Scientist: The target is the transcriptional regulator MraZ from Myxococcia.

Target sequence: MFRGRHEHTIDVKGRLSIPRVFRGELVGGGENPPMLVNQKDHLALFPAEEWAKEEQVLLEMSRMDPDAQRLRRFYATGSTPCPIDTQGRILVPAFLRDHAGLEKNVVVAGVLERVEIWSPSRFEESHGATVCGLEDIQRSVDTRQSADRGRRT

Starting minibinder sequence: MSPEERERLVSSADLLLMFAAGNGDDAIGQLDEGGEENYAMGEASMDAAEDYLRRALAVLEEIERLHRESS

Predicted starting complex, target first:
């Protein structure tokens, strides 16, 4: 599992040093590299095994559901293998940097099963909103989980 | 095979082909840009494209086999 936040820089070519504490688990034991994936306003970097789980969820969606097809296309056009080099760096392609609004300074955060890469301002906005609304967010999640259990029973 | 089973297999192949195409486009751009980091990333994208394409073909062949067996 990935935990913690780190402030790093990305150079003009898109090279970003990955915090050393994240590198081993991102590489994992298999042959496949980590996957760099679009999110709404940031990027996620998945170990290959964790990406395979997300991929399977997408593969089970029907192309006949227009919203499912929009999500499938979003992820299919916004994901790329992202090897970590011998110096512990990745190359973030320009189109993904543009999508996430990445400039020189970035936040690299461990979020349990994945690593996230954020612009600092977007991270502070997202984190600040969560802190301010944390009790309401928890109450909302509890309500949905109770409703789901009721429908399943 | 049922229409629902056919649709699930077709939907899976469709997405696998989208992944294959996206990784192929990435590989082209990375190899065209050049440099050691872009070549490494381009190779990873080519390997991913090949894998997705092999998986898509396997699904399409399964649909064809099940059709042939039911006729």
């Amino acid at each position: 599992m990935f935990r913690g936040r780190h402030e790093h820089t990305i150079d003009v070519k898109g090279r970003l040093s990955i915090p050393r504490v994240f590198r081993g688990e991102l590489v994992g034991g298999g042959e496949n590299p980590p996957m760099l994936v679009n999110q709404k306003d940031h990027l996620a970097l998945f170990p290959a095994e964790e990406w395979a789980k997300e991929e399977q969820v997408l593969l089970e969606m029907s192309r006949m559901d227009p919203d499912a097809q929009r999500l499938r296309r979003f992820y299919a056009t916004g994901s790329t293998p992202c090897p970590i080099d011998t110096q512990g760096r990745i190359l973030v392609p320009a189109f993904l940097r543009d999508h996430a609004g990445l400039e020189k300074n970035v936040v690299v955060a461990g979020v349990l099963e994945r690593v996230e890469i954020w612009s600092p301002s977007r991270f502070e906005e997202s984190h600040g909103a969560t802190v301010c609304g944390l009790e309401d967010i928890q109450r909302s999640v509890d309500t949905r989980q109770s409703a789901d259990r009721g429908r399943r029973t | 095979m049922s229409p629902e089973e056919r649709e699930r297999l077709v939907s899976s192949a469709d997405l696998l082909l989208m992944f294959a195409a996206g990784n192929g486009d990435d590989a082209i751009g990375q190899l065209d840009e050049g440099g050691e980091e872009n070549y490494a990333m381009g190779e990873a994208s080519m390997d991913a494209a090949e894998d997705y394409l092999r998986r898509a073909l396997a699904v399409l062949e399964e649909i064809e086999r099940l059709h042939r067996e039911s006729s």

All structures and binding effects here are computed, and would take experiments to confirm.

The first mutant carries Met18→Gln in binder helix 1. How does it fare?

Colleague: Met18 only grazes target Gln69, Arg72 and Ala76. The substitution is a large predicted loss, and no reliable binding pose emerges. Such light contacts hardly explain that, though the site may prefer a nonpolar side chain.

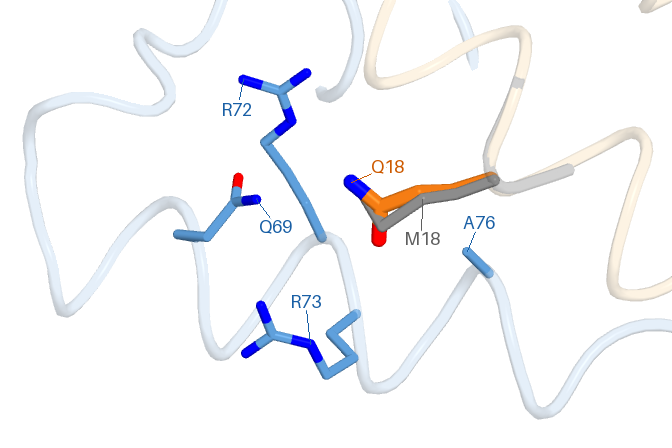
Met18→Gln is overlaid on the starting pose near target Gln69, Arg72, Arg73 and Ala76, with the old side chain gray, the new one orange and target residues blue. Dashes in these pictures mark polar contacts in a single prediction; some don't hold up in repeat predictions, and the text doesn't count them.

Scientist: What about Ser11→Asp with Met18→His, both in helix 1?

Colleague: Unlike the lightly engaged Met18, Ser11 sits against target Ser62 and Arg63. It hydrogen-bonds to the Arg63 backbone, and its own backbone bonds to target Arg72. The pair is predicted to be severely damaging, leaving the binder's placement uncertain. Aspartate may fit poorly against that loop backbone, but either substitution could be responsible.

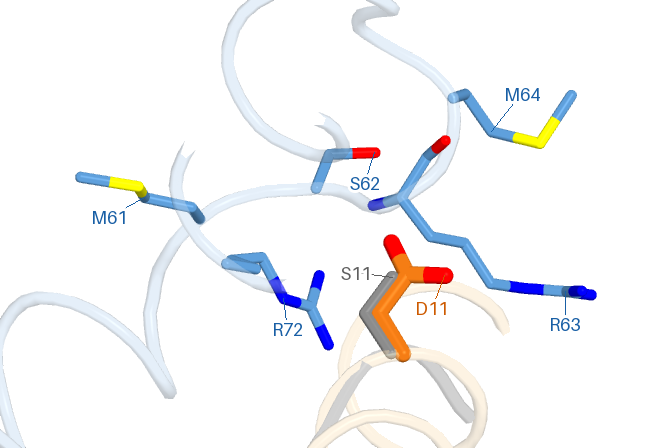
Ser11→Asp is overlaid on the starting pose near target Ser62, Arg63 and Arg72.

Scientist: And Arg55→Val in binder helix 2?

Colleague: The binder's Arg55 forms a salt bridge with the target's Glu55. This mutant is far inferior by the score and yields no convincing complex. A short, uncharged valine cannot keep the bridge, which suggests that the charge pair matters.

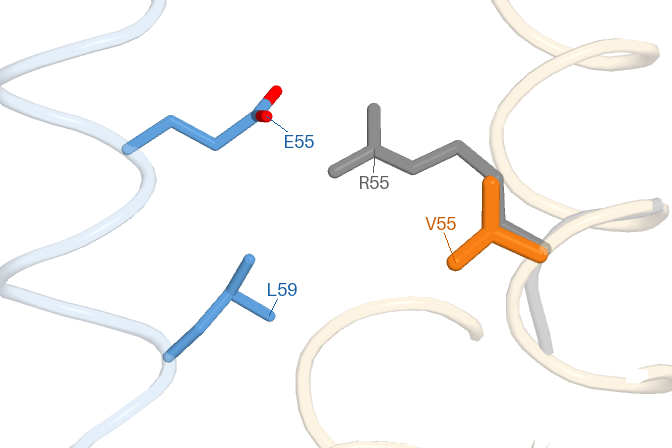
Arg55→Val is overlaid on the starting pose beside target Glu55 and Leu59.

Scientist: What happens with Asn38→Gly and Glu64→Arg in the same helix?

Colleague: Asn38 brushes target Leu91, while Glu64 has no consistent target contact. The result is a large predicted loss, with no dependable pose. The contacts don't account for it. Glycine might loosen the helix, or the charge reversal might disturb the binder.

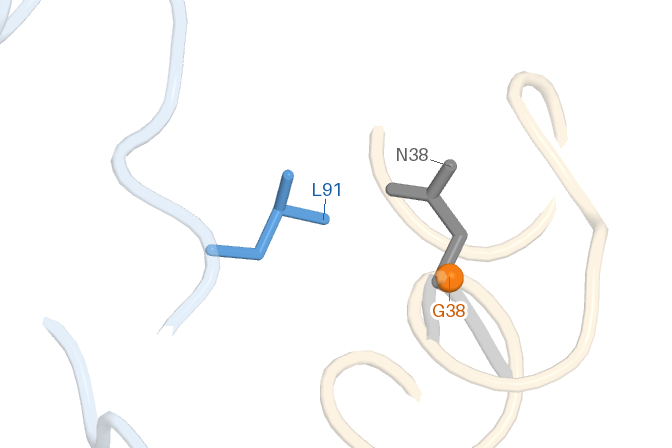
Asn38→Gly is overlaid on the starting pose beside target Leu91.

Scientist: How about Phe19→Tyr in helix 1?

Colleague: Phe19 rests against target Trp51 and Ala76. Tyrosine is predicted to be strongly deleterious, and the binder cannot be placed with confidence. The only addition is a hydroxyl, which may lack room or a hydrogen-bond partner in this nonpolar spot.

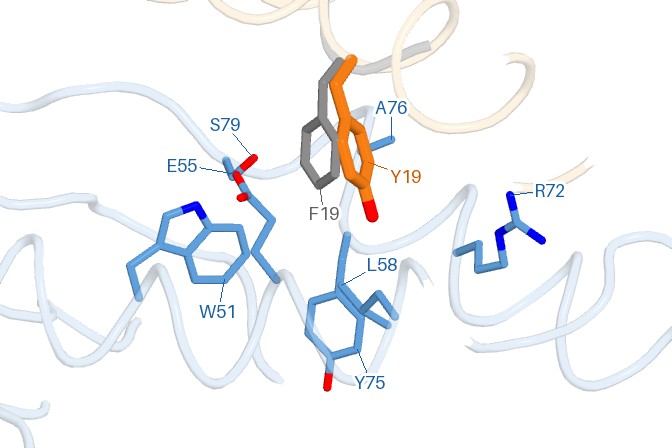
Phe19→Tyr is overlaid on the starting pose among target Trp51, Glu55, Tyr75 and Ala76.

Scientist: What does Leu16→Phe do, one turn away?

Colleague: Leu16 lies against target Leu59. By the score, this mutant is far inferior, and its binding mode is unresolved. Both side chains are hydrophobic, so the likely difficulty is the ring's size or shape.

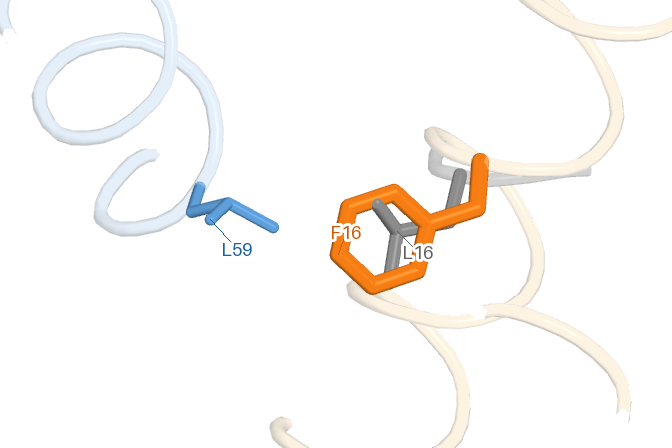
Leu16→Phe is shown beside target Leu59.

Scientist: And Leu15→Val together with Met18→Asn?

Colleague: In helix 1, Leu15 nestles against target Leu58, Leu59 and Arg72, the last of which Met18 also skims. The combination is predicted to be highly damaging, with no trustworthy pose. Both replacements are shorter and less suited to a helix, so packing or helix stability may suffer, but their effects can't be separated.

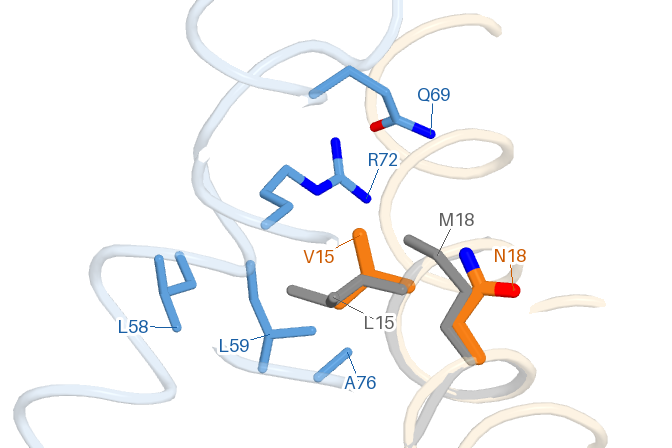
Leu15→Val and Met18→Asn are overlaid on the starting pose near target Leu58, Leu59, Gln69, Arg72 and Ala76.

Scientist: What comes of Ala44→Lys in helix 2?

Colleague: Ala44 meets target Pro81 and Pro83. Lysine brings a large predicted loss, and the complex is no longer well defined. That nonpolar proline surface probably offers nothing to offset the cost of burying a charge.

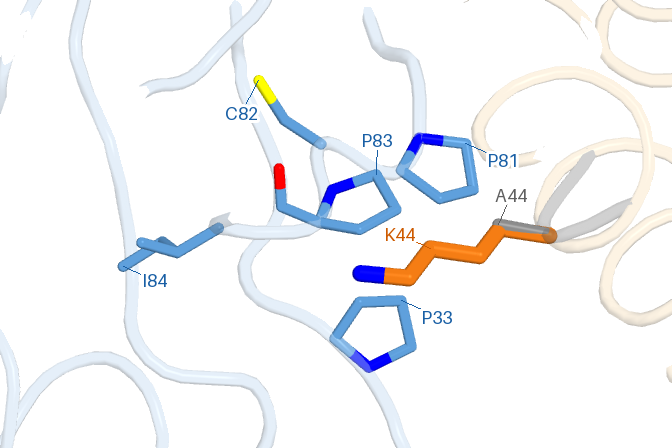
Ala44→Lys is overlaid on the starting pose near target Pro33, Pro81 and Pro83.

Scientist: How does Ser12→Asp in helix 1 compare?

Colleague: Ser12 makes only glancing contact with target Leu59 and Arg72. Aspartate is predicted to be very deleterious, and no clear pose results. Repulsion from the target's nearby Glu60 is a plausible cause.

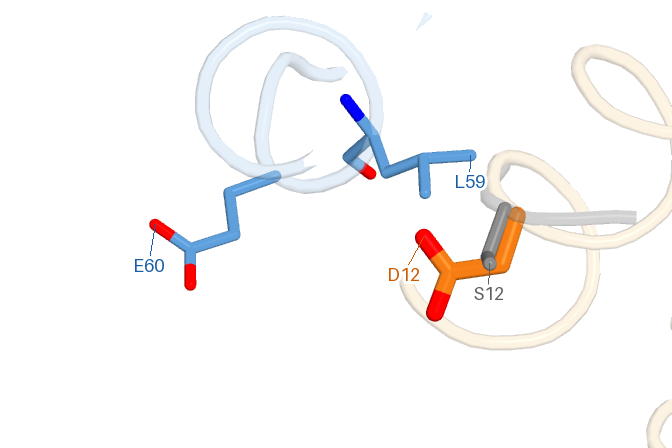
Ser12→Asp is overlaid on the starting pose beside target Leu59 and Glu60.

Scientist: What about Ser11→Val?

Colleague: This is the serine tucked against target Ser62 and bonded to the Arg63 backbone. The mutant is far inferior by the score, with no settled placement. Valine adds a branch and lacks a hydroxyl, so the loop seems to need a small hydrogen-bond donor, which the earlier aspartate would not supply either.

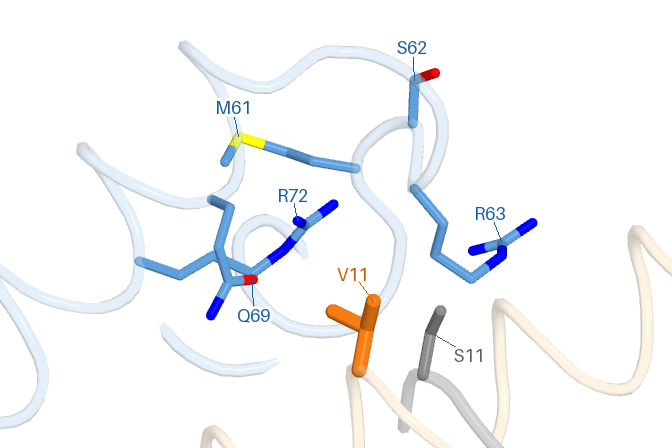
Ser11→Val is shown with target Ser62, Arg63, Gln69 and Arg72.

Scientist: And Glu7→Asp, near the start of helix 1?

Colleague: Glu7 hydrogen-bonds to target Ser62, forms a salt bridge with Arg63 and leans on Met64. The substitution is predicted to be neutral, so the starting design remains the current lead. The shorter aspartate keeps only the Ser62 bond, suggesting that the other contacts add little.

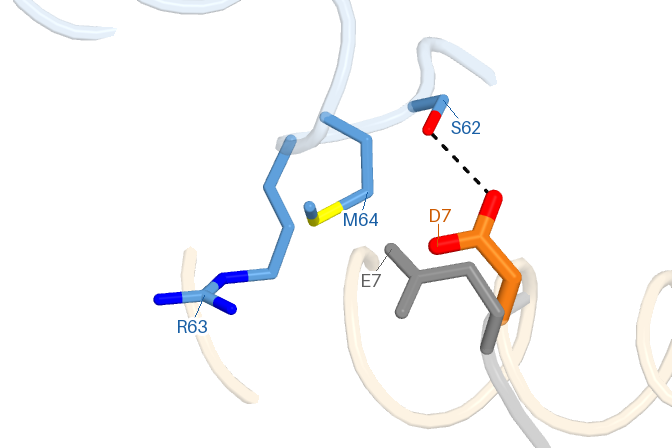
Glu7→Asp is shown with target Ser62, Arg63 and Met64.

Scientist: What does Ser12→Lys do?

Colleague: The serine, again, scarcely reaches target Leu59 and Arg72. Lysine gives a predicted gain and is carried forward in the current lead. It lies along target Leu59 and forms a salt bridge with Glu60, which binder Arg8 now pairs with too. Taken with the aspartate result, this points to a preference for positive charge facing Glu60.

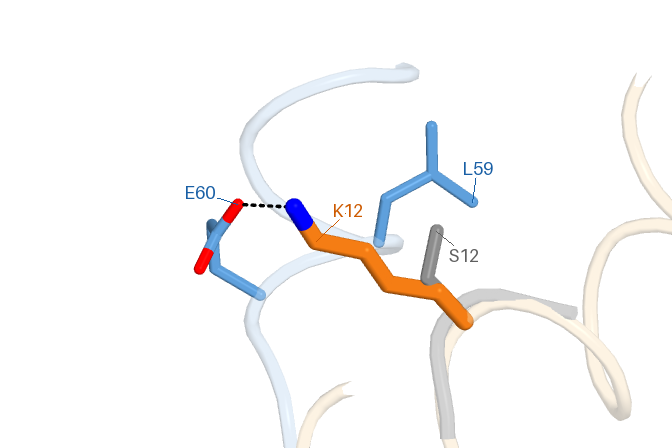
Ser12→Lys is shown beside target Leu59 and Glu60.

Scientist: On that background, how does Asp26→Phe in helix 1 fare?

Colleague: Asp26 hydrogen-bonds to target Thr80. Phenylalanine is predicted to be advantageous, and this mutant becomes the current lead. The ring settles against target Thr80, Pro93, Phe95 and Leu96. Covering that largely hydrophobic patch apparently outweighs losing the hydrogen bond, binder Asp14's salt bridge to target Arg72 and binder Glu37's packing against target Arg15.

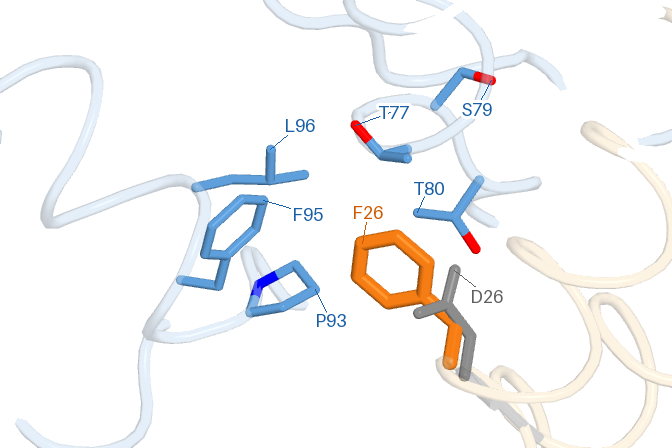
Asp26→Phe is shown among target Thr80, Pro93, Phe95 and Leu96.

Scientist: What about Lys12→His with Ala44→Pro?

Colleague: Lys12 engages target Leu59 and Glu60, and Ala44 touches target Pro81 and Pro83. By the score, the mutant is far inferior to the current lead. Histidine stays against Leu59 and bonds to its backbone but loses the salt bridge, while proline keeps alanine's partners. Elsewhere, binder Ser11 and Phe26 lose some packing, though binder Glu37 gains a bridge to target Lys13. Proline may distort helix 2, and the missing charge could also contribute.

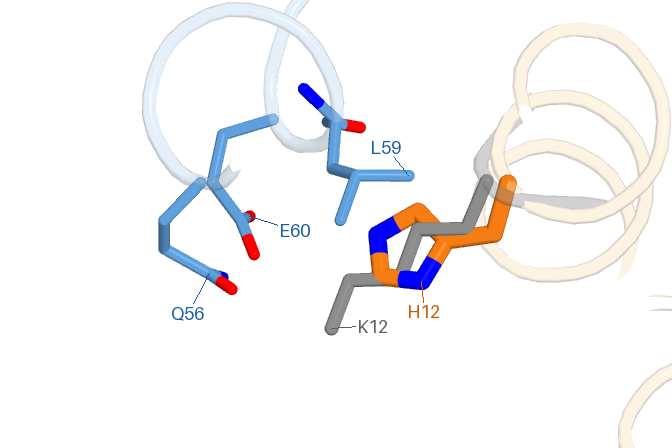
Lys12→His is shown with target Gln56, Leu59 and Glu60.

Scientist: And Gln30→Tyr in helix 1 with Ala44→Ile in helix 2?

Colleague: Gln30 just brushes target Leu91 and Pro93, and Ala44 faces target Pro81 and Pro83. The pair is predicted to be beneficial, so both join the current lead. Tyr30 rests on Pro93, and Ile44 on Pro81 and Pro83. Binder Asp14 regains its bridge to target Arg72, and binder Met18 and Phe19 gain packing, while binder Met41 loses some and Glu37 loses its bridge to target Arg89. Larger, mostly nonpolar side chains probably cover the prolines better, though neither substitution can be credited alone.

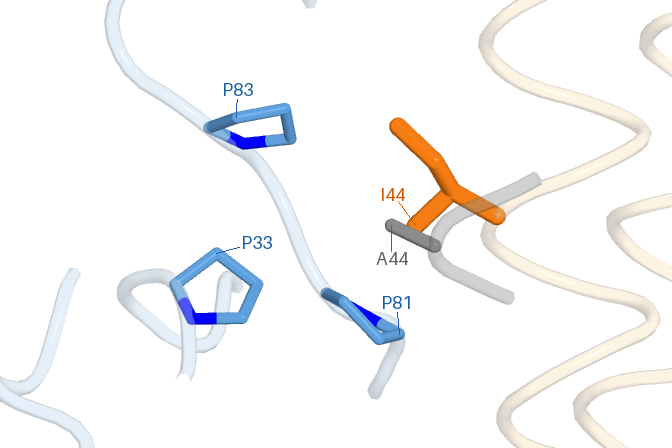
Ala44→Ile is shown with target Pro33, Pro81 and Pro83.

Scientist: What happens with Glu37→Asp in helix 2?

Colleague: Glu37 forms a salt bridge with target Arg15 but lies near the like-charged Asp85. Aspartate is predicted to be tolerated, without an advantage, and the current lead stands. It keeps the bridge and packs against Arg15, so either acid appears to serve.

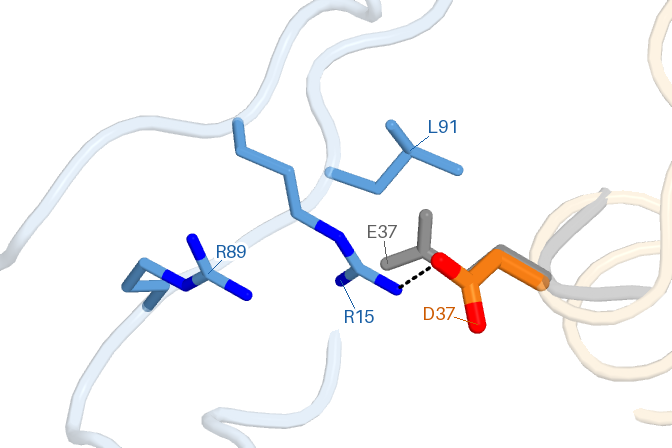
Glu37→Asp is shown with target Arg15, Arg89 and Leu91.

Scientist: How about Met18→Gln with Gly22→Ser in helix 1?

Colleague: Met18 now lies against target Arg72 and Arg73, and Gly22 grazes target Ala76 and Thr77. Together the substitutions bring a predicted loss. Ser22 bonds to the Ala76 backbone, but Gln18 makes only faint contact, and hydrogen bonds disappear from binder Asp14 to target Gln69 and from binder Asn23 and Ser45 to target Thr80. The earlier Met18→Gln mutant makes glutamine a likely contributor, while serine's own effect is unknown.

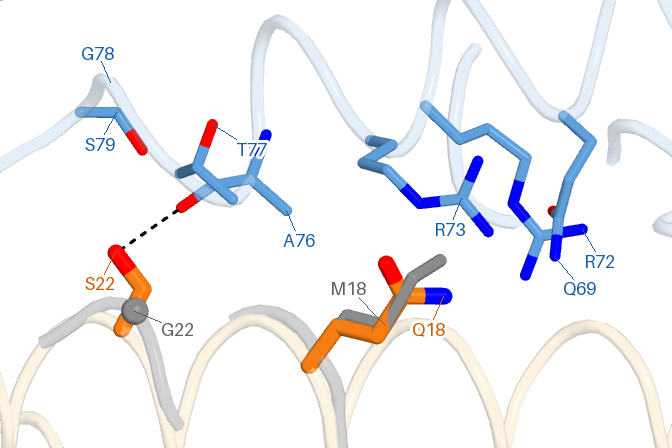
Met18→Gln and Gly22→Ser are shown with target Gln69, Arg72, Arg73, Ala76 and Thr77.

Scientist: What does Phe26→Arg do?

Colleague: In the current lead, Phe26 spans target Gly78, Ser79, Thr80, Pro93, Phe95 and Leu96. Arginine is predicted to be deleterious. It bonds to the target backbone at Ala76, Thr77 and Ser79 and keeps some packing, but gives up Gly78, Pro93 and Leu96. Binder Asn23 and Ser45 also lose their bonds to Thr80. As with aspartate, polar bonding seems worth less here than hydrophobic coverage.

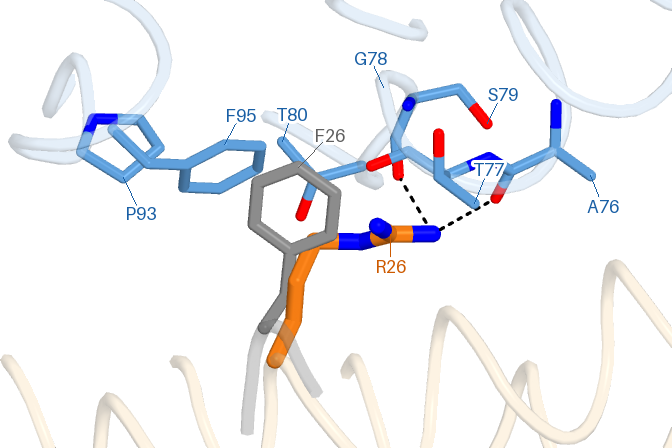
Phe26→Arg is shown with target Ala76, Thr77, Ser79, Thr80, Pro93 and Phe95.

Scientist: And Val10→Ala in helix 1?

Colleague: Val10 leans on target Arg63. The mutant is about level with the current lead by the score, so valine stays. Alanine hardly reaches Arg63, implying that this packing contributes little.

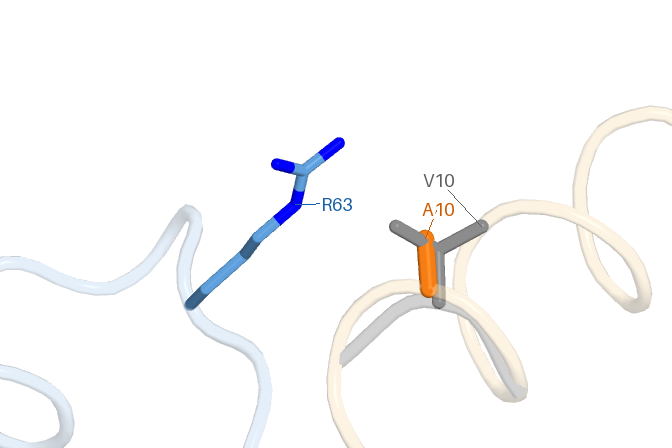
Val10→Ala is shown beside target Arg63.

Scientist: Which design stands highest overall?

Colleague: The one carrying Ser12→Lys, Asp26→Phe, Gln30→Tyr and Ala44→Ile. It is far superior to the start by the score, and its interface is predicted with confidence.

Final sequence: MSPEERERLVSKADLLLMFAAGNGDFAIGYLDEGGEENYAMGEISMDAAEDYLRRALAVLEEIERLHRESS

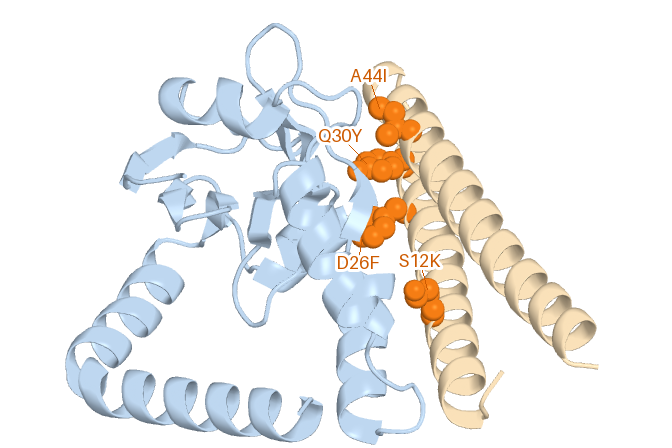
The whole final complex is shown with the target pale blue, the binder pale orange and the side chains that differ from the start as orange spheres.

Scientist: So what does this target want from a binder?

Colleague: The predictions favor a closely fitted nonpolar face on binder helix 1, with Leu15, Leu16, Met18 and Phe19 against the target's helices around Trp51, Leu59 and Arg72. They also favor a hydrophobic ring at binder position 26, covering target Pro93, Phe95 and Leu96, and binder Tyr30 and Ile44, as a pair, on the target's loop prolines.

Around that packing, they favor a small hydrogen-bonding serine at binder position 11 and positive side chains at positions 12 and 55, facing target Glu60 and Glu55. In the final model, binder Arg8 holds the Glu60 bridge while Lys12 rests on target Leu59. Binder positions 7 and 37 accept a shorter acid, and position 10 accepts alanine.

On the binder, the predictions argue against charge at 26, lysine at 44, an acid at 12, polar replacements at 18 or 19 and a bulky ring at 16. Glycine or proline within helix 2 also looks risky, although each appears only alongside another substitution.